# Interface changes in an antibody Fv directed at a Cellulomonas nucleotidyltransferase

Target nucleotidyltransferase: MQADDPRARPEHASRLRPSEALRLHRPEIADAIARHHGSDAHVVGSVARGDDDLDSDLDLMVTFAPGTDLFDLMDLIDELERITGVRVDILSSRGRGAVLEAARRDAVPL

Starting Fv: VH: QVQLVESGGGVVQPGRSLRLSCAASGFTFSSYAMHWVRQAPGKGLEWVAVIRYNEDRKYYTDSVKGRFTISRDNSKNTLYLQMNTLRAEDTAVYYCARLNRYLPDDGYDSTDVWGKGTTVTVSS VL: DIQMTQSPSSLSASVGDRVTITCRASQSGYAILNWYQQKPGKAPKLLIYAEDNRESGVPSRFSGSGSGTDFTLTISSLQPEDFATYYCQQDGTPSVTFGGGTKVEIK

The two are predicted to dock like this:
Amino acid sequence: MQADDPRARPEHASRLRPSEALRLHRPEIADAIARHHGSDAHVVGSVARGDDDLDSDLDLMVTFAPGTDLFDLMDLIDELERITGVRVDILSSRGRGAVLEAARRDAVPL
Amino acid sequence: QVQLVESGGGVVQPGRSLRLSCAASGFTFSSYAMHWVRQAPGKGLEWVAVIRYNEDRKYYTDSVKGRFTISRDNSKNTLYLQMNTLRAEDTAVYYCARLNRYLPDDGYDSTDVWGKGTTVTVSS
Amino acid sequence: DIQMTQSPSSLSASVGDRVTITCRASQSGYAILNWYQQKPGKAPKLLIYAEDNRESGVPSRFSGSGSGTDFTLTISSLQPEDFATYYCQQDGTPSVTFGGGTKVEIK
């Protein structure tokens, strides 16, 4: 693992499914989202469907405050991956397209 | 007209340094994130580094971290890449590129403006 | 941390053919992609952003679509000027990673 990739997972110690990591760290996840000016967070994807495995990501859909940019998103993802020990992807609730519409169908409040 | 012009490429020996510059014109440079993308001969595109409009955040691909520094001077409409400890695998065309947010406040970007590139060759 | 697998790596087609290029995201299922065209000796050019939005000045024969982890760029009737390499790029995550490229050769 290349140590300086901002998308790199924390050092491997114990493997958790994203659903398990979410259960253990929900308050910390919610707090991090709020500190990065996100609101109305939902779980989407395999965790929301109940079919995640050890190779799955924790997929979140978040509404961000005006002025949010790529770097705010990168910072939040880095922090959430540090908190959870799993890969995290974030979709903006304001996006459009087939991917976001599919995510909305699965969405479950954080 | 929106334009990005890179300069500073050349042929250098391994271990040496180069500084690339990218002059921007035709848009409000200080409003945009910028990045460098490189392409080794016969290979695909590789993201190198990205910098926020106000310089308070920078990210690098792993292979250049600790060796390359992205920076900008908004008063001169110029983006820079300082490349230290150059290696043969850094040989590439380096493109200056603008990130454009295609939806406001959602964190999604596309690379809508590219320079013509400047060539860096690292060889003995 | 999304890995982009692009296929095919190259293809040959005749003028007028329908060409489809695929980019597959990792297991997340919620990647959003941009598509770029690069002609030999030239800088890349944005074609499609956010899966299916055509950039200004891009001919209507180019279209993008996505479903799950699979994303496609379609050229509905290949023209001689479409000889190029096409790249997808992950968007909406800390990754700005490009796919490996698909070289389109005109017979």
């Amino acid at each position: 693992m290349q140590a300086d990739d901002p998308r790199a997972r924390p050092e491997h110690a114990s493997r958790l499914r994203p659903s398990e990591a979410l259960r253990l760290h929900r308050p910390e996840i919610a707090d991090a989202i709020a500190r990065h000016h996100g609101s109305d967070a939902h779980v989407v994807g395999s965790v929301a469907r109940g079919d995640d495995d050890l190779d799955s990501d924790l997929d979140l859909m978040v509404t961000f405050a005006p002025g949010t940019d790529l770097f705010d998103l990168m910072d939040l993802i880095d922090e959430l991956e540090r908190i959870t020990g799993v890969r995290v992807d974030i979709l903006s609730s304001r996006g459009r397209g087939a991917v976001l519409e599919a995510a909305r169908r699965d969405a479950v409040p954080l | 007209q929106v334009q990005l012009v890179e300069s500073g490429g050349g042929v250098v020996q391994p271990g040496r340094s180069l500084r690339l510059s990218c002059a921007a014109s035709g848009f409000t440079f200080s409003s945009y994130a910028m990045h460098w993308v490189r392409q080794a001969p016969g290979k695909g595109l590789e993201w190198v580094a990205v910098i926020r409009y106000n310089e308070d955040r920078k990210y690098y691909t792993d292979s250049v971290k600790g060796r390359f520094t992205i920076s900008r001077d908004n008063s001169k409409n110029t983006l820079y890449l300082q490349m230290n400890t150059l290696r043969a695998e850094d040989t590439a065309v380096y493109y200056c590129a603008r990130l454009n947010r295609y939806l406001p406040d959602d964190g999604y970007d596309s690379t809508d403006v590219w320079g013509k590139g400047t060539t860096v060759t690292v060889s003995s | 941390d999304i890995q982009m697998t692009q296929s095919p790596s190259s293809l040959s087609a005749s003028v007028g053919d329908r060409v489809t290029i695929t980019c597959r995201a990792s297991q997340s299922g919620y990647a959003i992609l941009n598509w770029y065209q690069q002609k030999p000796g030239k800088a890349p050019k944005l074609l499609i952003y956010a899966e299916d939005n055509r950039e200004s000045g891009v001919p209507s024969r180019f279209s993008g679509s996505g479903s799950g982890t699979d994303f496609t760029l379609t050229i509905s009737s290949l023209q001689p000027e479409d000889f190029a390499t096409y790249y997808c790029q992950q968007d909406g995550t800390p990754s700005v990673t490009f796919g490996g490229g698909t070289k389109v050769e005109i017979k």

The site centres on a target helix that exposes F71 and M74 among the acidic D69, D72 and D75. The heavy chain (HC) meets this helix mainly through CDR-H2, while the light chain (LC) extends over target L91, A98 and V99. Binder residues carry the prefix HC or LC, and unprefixed residues belong to the target. Numbering is sequential along each chain and follows no antibody scheme.

All structures and binding effects described here, however plausible, are computed and not measured. Each variant is made from, and compared with, the best design so far, called the parent sequence.

## CDR-L1 and the heavy-chain contacts around target F71

LC S28Y replaces a serine that only grazes target D57. The modelled interface holds about level, and the parent sequence is kept. The tyrosine lies against G45, A102 and A103 and hydrogen bonds to target D106, but neighbouring LC Y30 loses V44 and D59. The gains and losses probably offset each other.

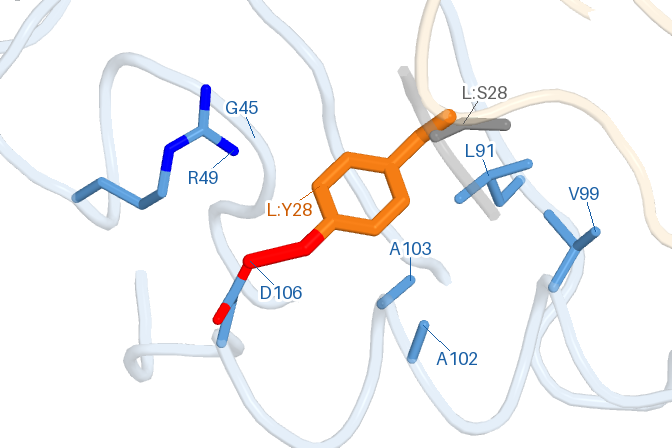
LC S28Y near target G45, A102, A103 and D106, with the old side chain in gray, the new one in orange and target residues in blue. Dashes in these pictures mark polar contacts in a single prediction; the text counts only contacts that most of the models share.

HC Y53L/Y59F is combined with LC E51Q. In the parent sequence, HC Y53 brushes D69, HC Y59 rests on P6, F71 and M74 and hydrogen bonds to D75, and LC E51 hydrogen bonds to the A98 backbone. The modelled interface deteriorates severely. No reliable pose emerges, so the responsible change cannot be identified.

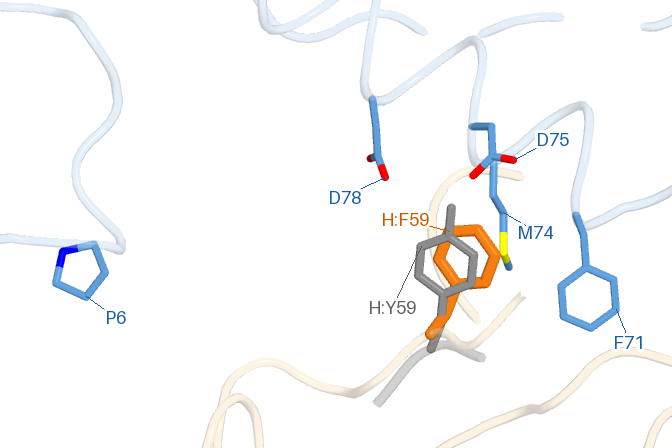
HC Y59F with target P6, F71, M74 and D75.

HC R52S/Y59F/D105T repeats the tyrosine change alongside two others. HC R52 forms salt bridges with D69 and D72 and leans on F71, while HC D105 meets P66 and hydrogen bonds to the G67 backbone. Here too the modelled interface deteriorates greatly, and the Fv cannot be placed with confidence. Removing a positive charge from an acidic patch is a plausible contributor, though it is not tested alone.

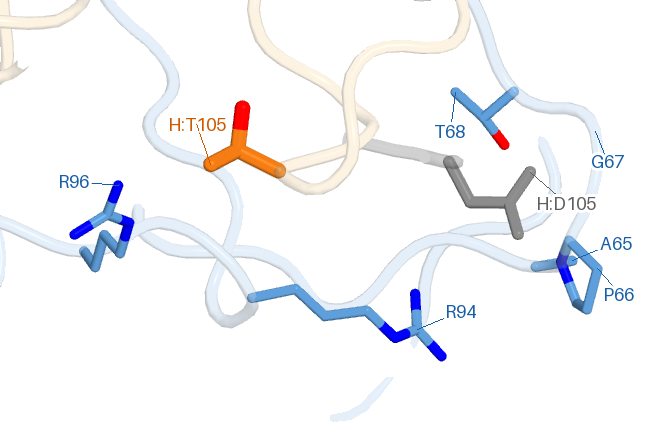
HC D105T, laid onto the parent pose, near target P66, G67 and T68.

The next variant joins HC R57K/L103F to LC Y30A. HC R57 contacts F71 and pairs with D75, HC L103 skims R94, G95 and R96, and LC Y30 covers V44, G45, D59, L91, V99 and A103. The modelled interface improves, and this variant becomes the parent sequence.

The pose shifts. HC K57 keeps the salt bridge, HC F103 settles against F64, T68, D69, L70 and L73, and LC A30 meets D89 and L91. HC P104 gains F64 and a backbone hydrogen bond to S92, HC D106 pairs with R96, and HC R101 releases T68 and D69. Closer engagement of CDR-H3 with a hydrophobic patch may outweigh the lost tyrosine contacts, but no single change can be credited.

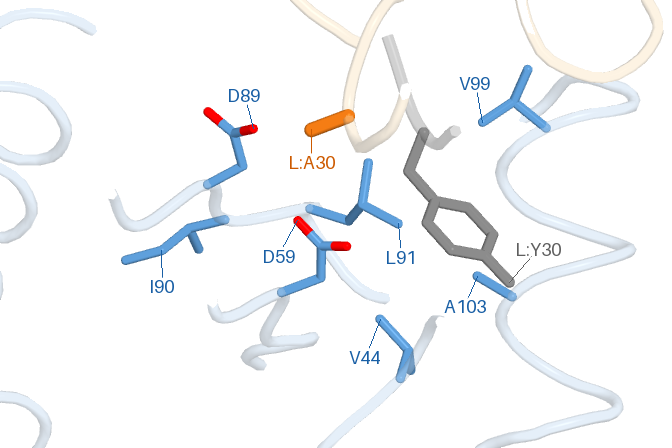
LC Y30A with target V44, D59, D89, L91 and V99.

## CDR-L3 and CDR-H2 beside the target helix

HC I51M with LC G92M/P94F alters residues in marginal contact: HC I51 with F71, LC G92 with L70 and L73, and LC P94 with L70. The modelled interface deteriorates, and the changes are dropped. HC M51 stays marginal, LC F94 reaches M74 and LC M92 reaches D89. HC R101 regains T68 and D69, but LC A30 loses D89 and L91, suggesting that the bulkier CDR-L3 displaces existing light-chain packing.

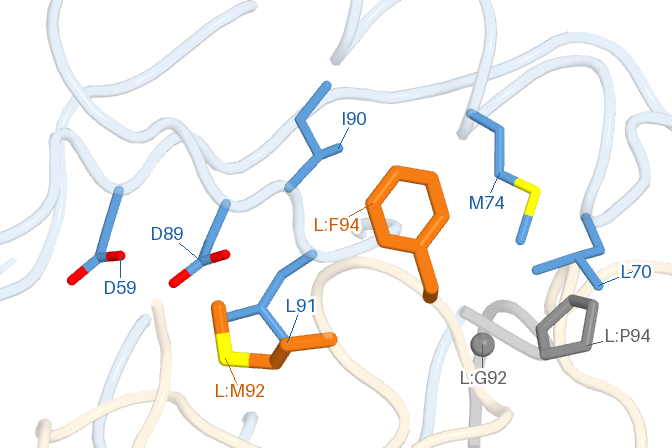
LC G92M/P94F near target L70, M74, D89 and L91.

In HC A33S/R52K with LC N53R, the original HC A33 touches F71, HC R52 bridges D69 and D72 while contacting F71, and LC N53 lies just within reach of R96. A steep deterioration of the modelled interface follows, leaving no dependable pose. Lysine may fail to reproduce arginine's forked contact with the aspartates, or LC R53 may be repelled by R96; the variant cannot separate these possibilities.

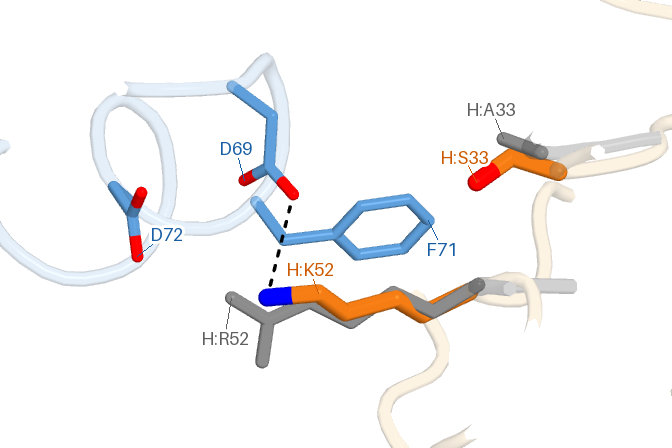
HC A33S/R52K with target D69, F71 and D72.

## The loops around target F64, L70 and M74

HC Y59I/F103L/P104V changes a tyrosine resting on F71 and M74, the phenylalanine spanning F64, T68, D69, L70 and L73, and a proline that contacts F64 and S92. The modelled interface improves greatly, and all three changes are carried forward.

HC I59 retains F71 and M74, and the restored HC L103 lies against G67 and D69. HC V104 now contacts F64, T68, L70, L73 and S92 and forms a backbone-to-backbone hydrogen bond with T68. Unlike proline, valine has a backbone NH to donate, and its branched side chain suits the hydrophobic patch. This could explain the gain, although the three changes are not separated. It comes despite HC A33 losing F71 and HC Y108 losing a hydrogen bond to the I90 backbone.

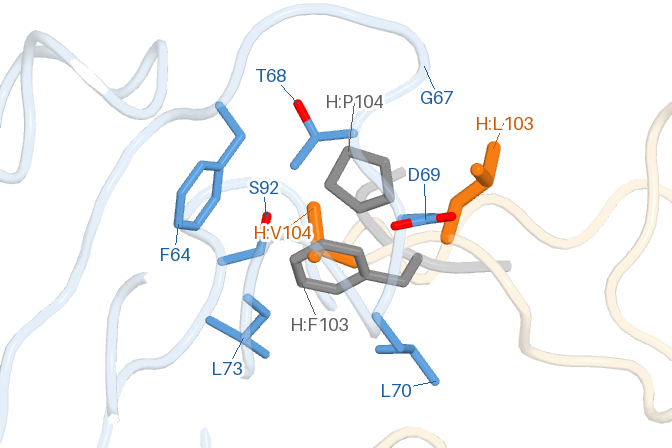
HC F103L/P104V with target F64, T68, L70, L73 and S92.

HC Y53H exchanges a ring that scarcely reaches D69. The modelled interface is essentially unchanged, so the tyrosine stays. Histidine is equally peripheral, which probably explains why either ring serves.

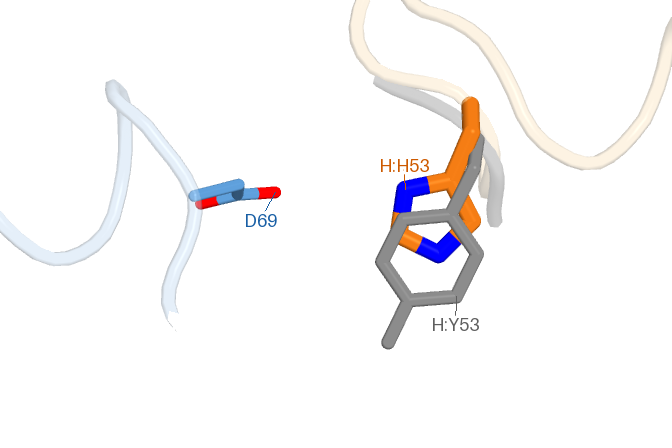
HC Y53H beside target D69.

HC I59Y/V104D with LC P94D involves three nonpolar residues. HC I59 sits on F71 and M74, HC V104 fills the patch around F64, and LC P94 now contacts L70, F71 and M74. The modelled interface deteriorates sharply. In a shifted pose, HC Y59 keeps only F71, HC D104 merely hydrogen bonds to the G67 backbone, and LC D94 finds no stable partner. HC L103 gains T68 and L73, while LC E51 loses A98 and V99. The cost of placing carboxylates against a nonpolar surface with acidic neighbours is a likely cause.

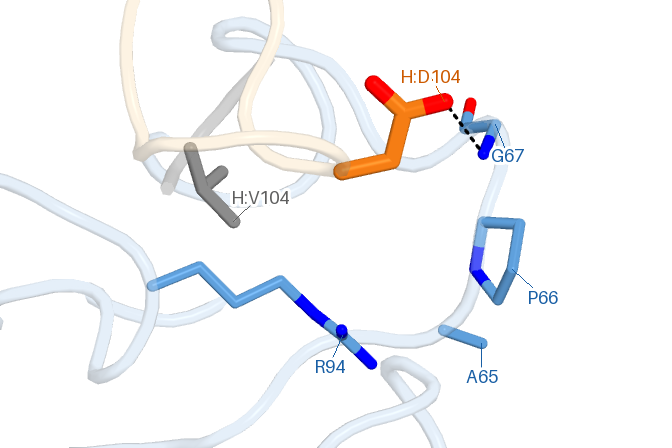
HC V104D near target A65, P66, G67 and R94.

LC P94G changes only the proline lying across L70, F71 and M74. This is enough for the modelled interface to deteriorate greatly. Glycine makes faint contact with M74, HC V104 loses L70, and the hydrogen bond to the A98 backbone passes from LC E51 to LC D52. The proline ring probably supplies both nonpolar surface and loop rigidity.

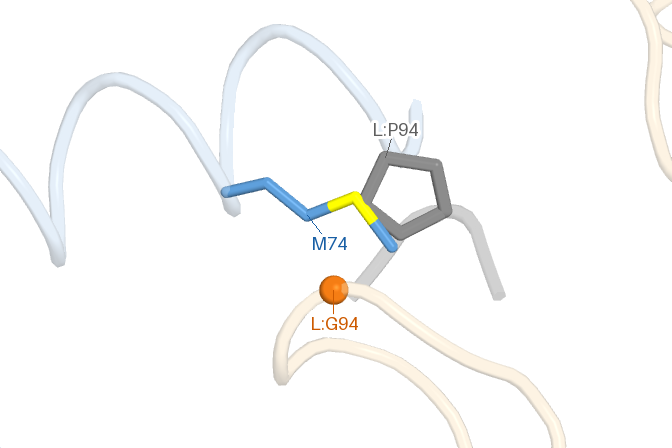
LC P94G beside target M74.

## CDR-H3 and CDR-L2 along the target loops

HC Y102L/D106N is paired with LC A50G. HC Y102 shares a backbone hydrogen bond with L70, HC D106 grazes R94, and LC A50 skirts R96, G97 and A98. The result is a large deterioration of the modelled interface. HC L102 rests against L70 without the backbone bond, HC N106 remains marginal, LC G50 loses touch with the target, and LC E51 gives up its bond to A98. The lost backbone interactions may matter, but their causes are not isolated.

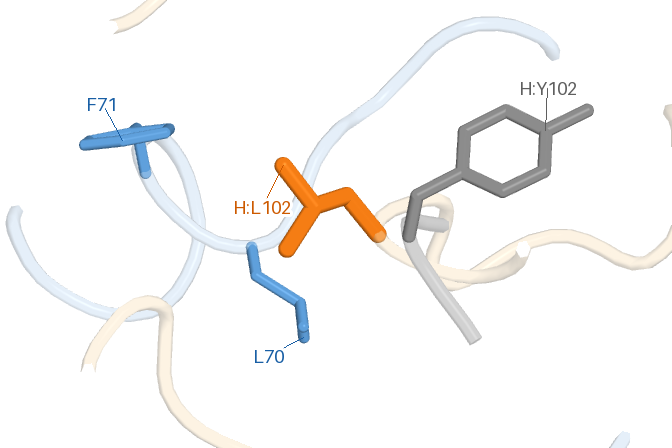
HC Y102L with target L70 and F71.

HC D106Q alone replaces the aspartate at the edge of R94. The modelled interface neither improves nor deteriorates appreciably, and the parent sequence stands. Glutamine makes no persistent contact, suggesting that this charge is dispensable here.

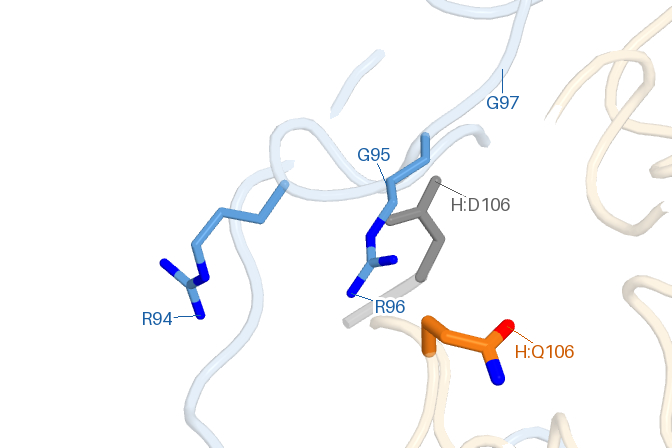
HC D106Q near target R94, G95, R96 and G97.

HC V50R/L103I/G107D alters a valine against F71, a leucine against G67 and D69, and a glycine that just reaches R96. The modelled interface deteriorates drastically, with no well-defined pose. Larger, charged side chains may be hard to accommodate at HC positions 50 and 107, though there are no contacts to confirm this.

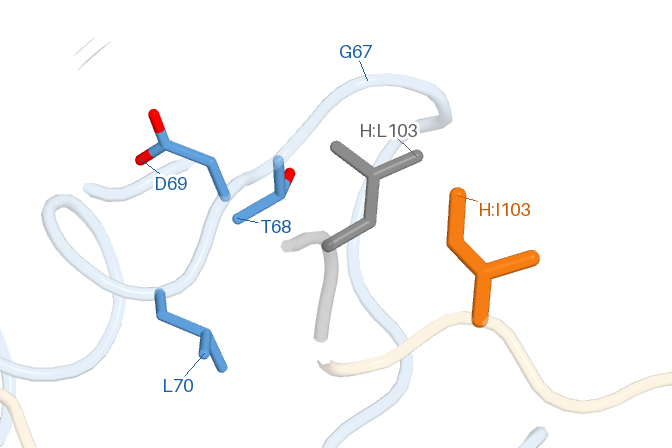
HC L103I, laid onto the parent pose, with target G67, T68, D69 and L70.

In HC K57R/D105G/D106N, the parent's HC K57 contacts F71 and pairs with D75, HC D105 hydrogen bonds to S92 and forms a salt bridge with R94, and HC D106 brushes R94. Deterioration of the modelled interface is again large. HC R57 reproduces the lysine's contacts and HC N106 stays peripheral, but HC G105 loses the polar interactions. HC V104 also releases F64, T68 and L70, while HC L103 picks up T68. The pattern suggests that HC D105 helps hold the loop in place.

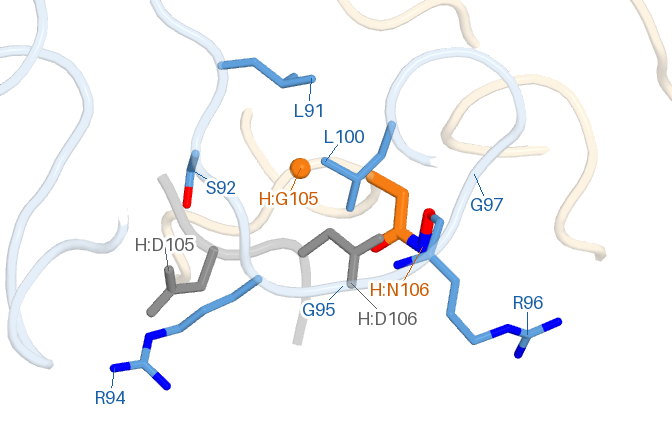
HC D105G/D106N near target S92, R94, G95 and R96.

HC Y53V/L103G with LC D52R replaces the leucine lying on G67 and D69 and two lightly engaged residues, HC Y53 near D69 and LC D52 near G97 and A98. The modelled interface deteriorates heavily, and the pose becomes uncertain. Extra CDR-H3 flexibility or a charge reversal near the arginine-bearing target loop could contribute, but the cause is unresolved.

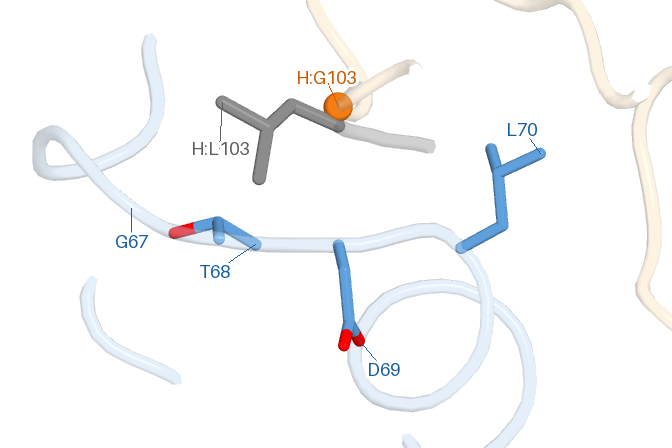
HC L103G with target G67, T68, D69 and L70.

## The CDR-L3 and CDR-L1 side of the interface

LC T93V changes a threonine in glancing contact with L70. With this single change the modelled interface improves, giving a new parent sequence. LC V93 nestles against L70, L73 and M74, although HC I59 loses F71. Exchanging a hydroxyl for a methyl group preserves the shape and probably matches this nonpolar face better.

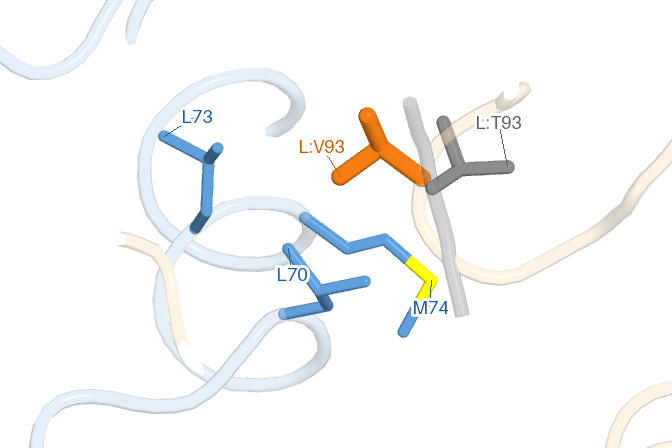
LC T93V with target L70, L73 and M74.

LC S28K replaces a serine on the fringe of D57 and D89. The modelled interface deteriorates greatly, and serine is retained. Lysine only skims D57, R87 and D89, yet HC Y102 loses its backbone bond to L70, and HC D105 loses its hydrogen bond to S92 and its packing against R94. The local contacts do not explain these distant losses.

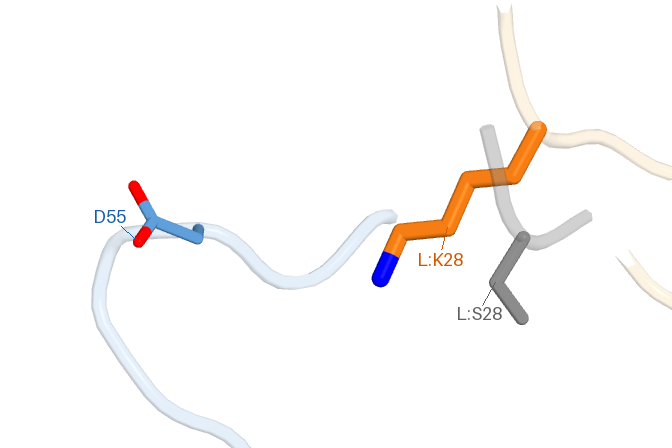
LC S28K near target D55.

## The complex and the target's preferences

The best design overall: VH: QVQLVESGGGVVQPGRSLRLSCAASGFTFSSYAMHWVRQAPGKGLEWVAVIRYNEDKKIYTDSVKGRFTISRDNSKNTLYLQMNTLRAEDTAVYYCARLNRYLVDDGYDSTDVWGKGTTVTVSS VL: DIQMTQSPSSLSASVGDRVTITCRASQSGAAILNWYQQKPGKAPKLLIYAEDNRESGVPSRFSGSGSGTDFTLTISSLQPEDFATYYCQQDGVPSVTFGGGTKVEIK

It carries HC R57K/Y59I/P104V and LC Y30A/T93V, with HC position 103 back at leucine. Its modelled interface is greatly improved over the start and is predicted with confidence.

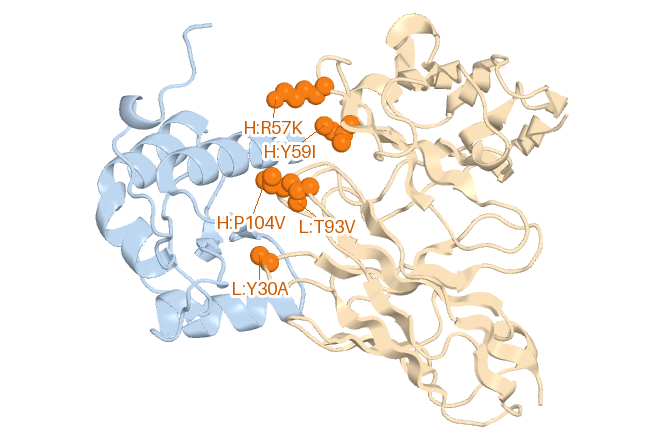
The whole final complex, with the target in pale blue, the binder in pale orange and side chains that differ from the start as orange spheres.

The predictions favor compact nonpolar side chains over the surface formed by target F64, L70, F71, L73 and M74. Single changes support valine at LC 93 and proline at LC 94. Valine at HC 104 and isoleucine at HC 59 are supported only in combination, and HC V50 adds packing against F71. Backbone hydrogen bonds from HC Y102 and HC V104 to L70 and T68 appear to secure CDR-H3 there.

Around this core, the predictions favor complementary charges: arginine at HC 52 facing D69 and D72, a basic residue at HC 57 facing D75, and aspartate at HC 105 facing S92 and R94. LC E51 holds the flank at A98 and V99. The periphery allows some latitude, with histidine tolerated at HC 53, glutamine at HC 106 and tyrosine at LC 28.

The predictions disfavor glycine at LC 94 and lysine at LC 28. On the less direct evidence of combined changes, they also argue against placing charges on the hydrophobic core, crowding CDR-L3 with bulky side chains, replacing HC R52, or putting glycine at the contacting positions HC 103 and HC 105.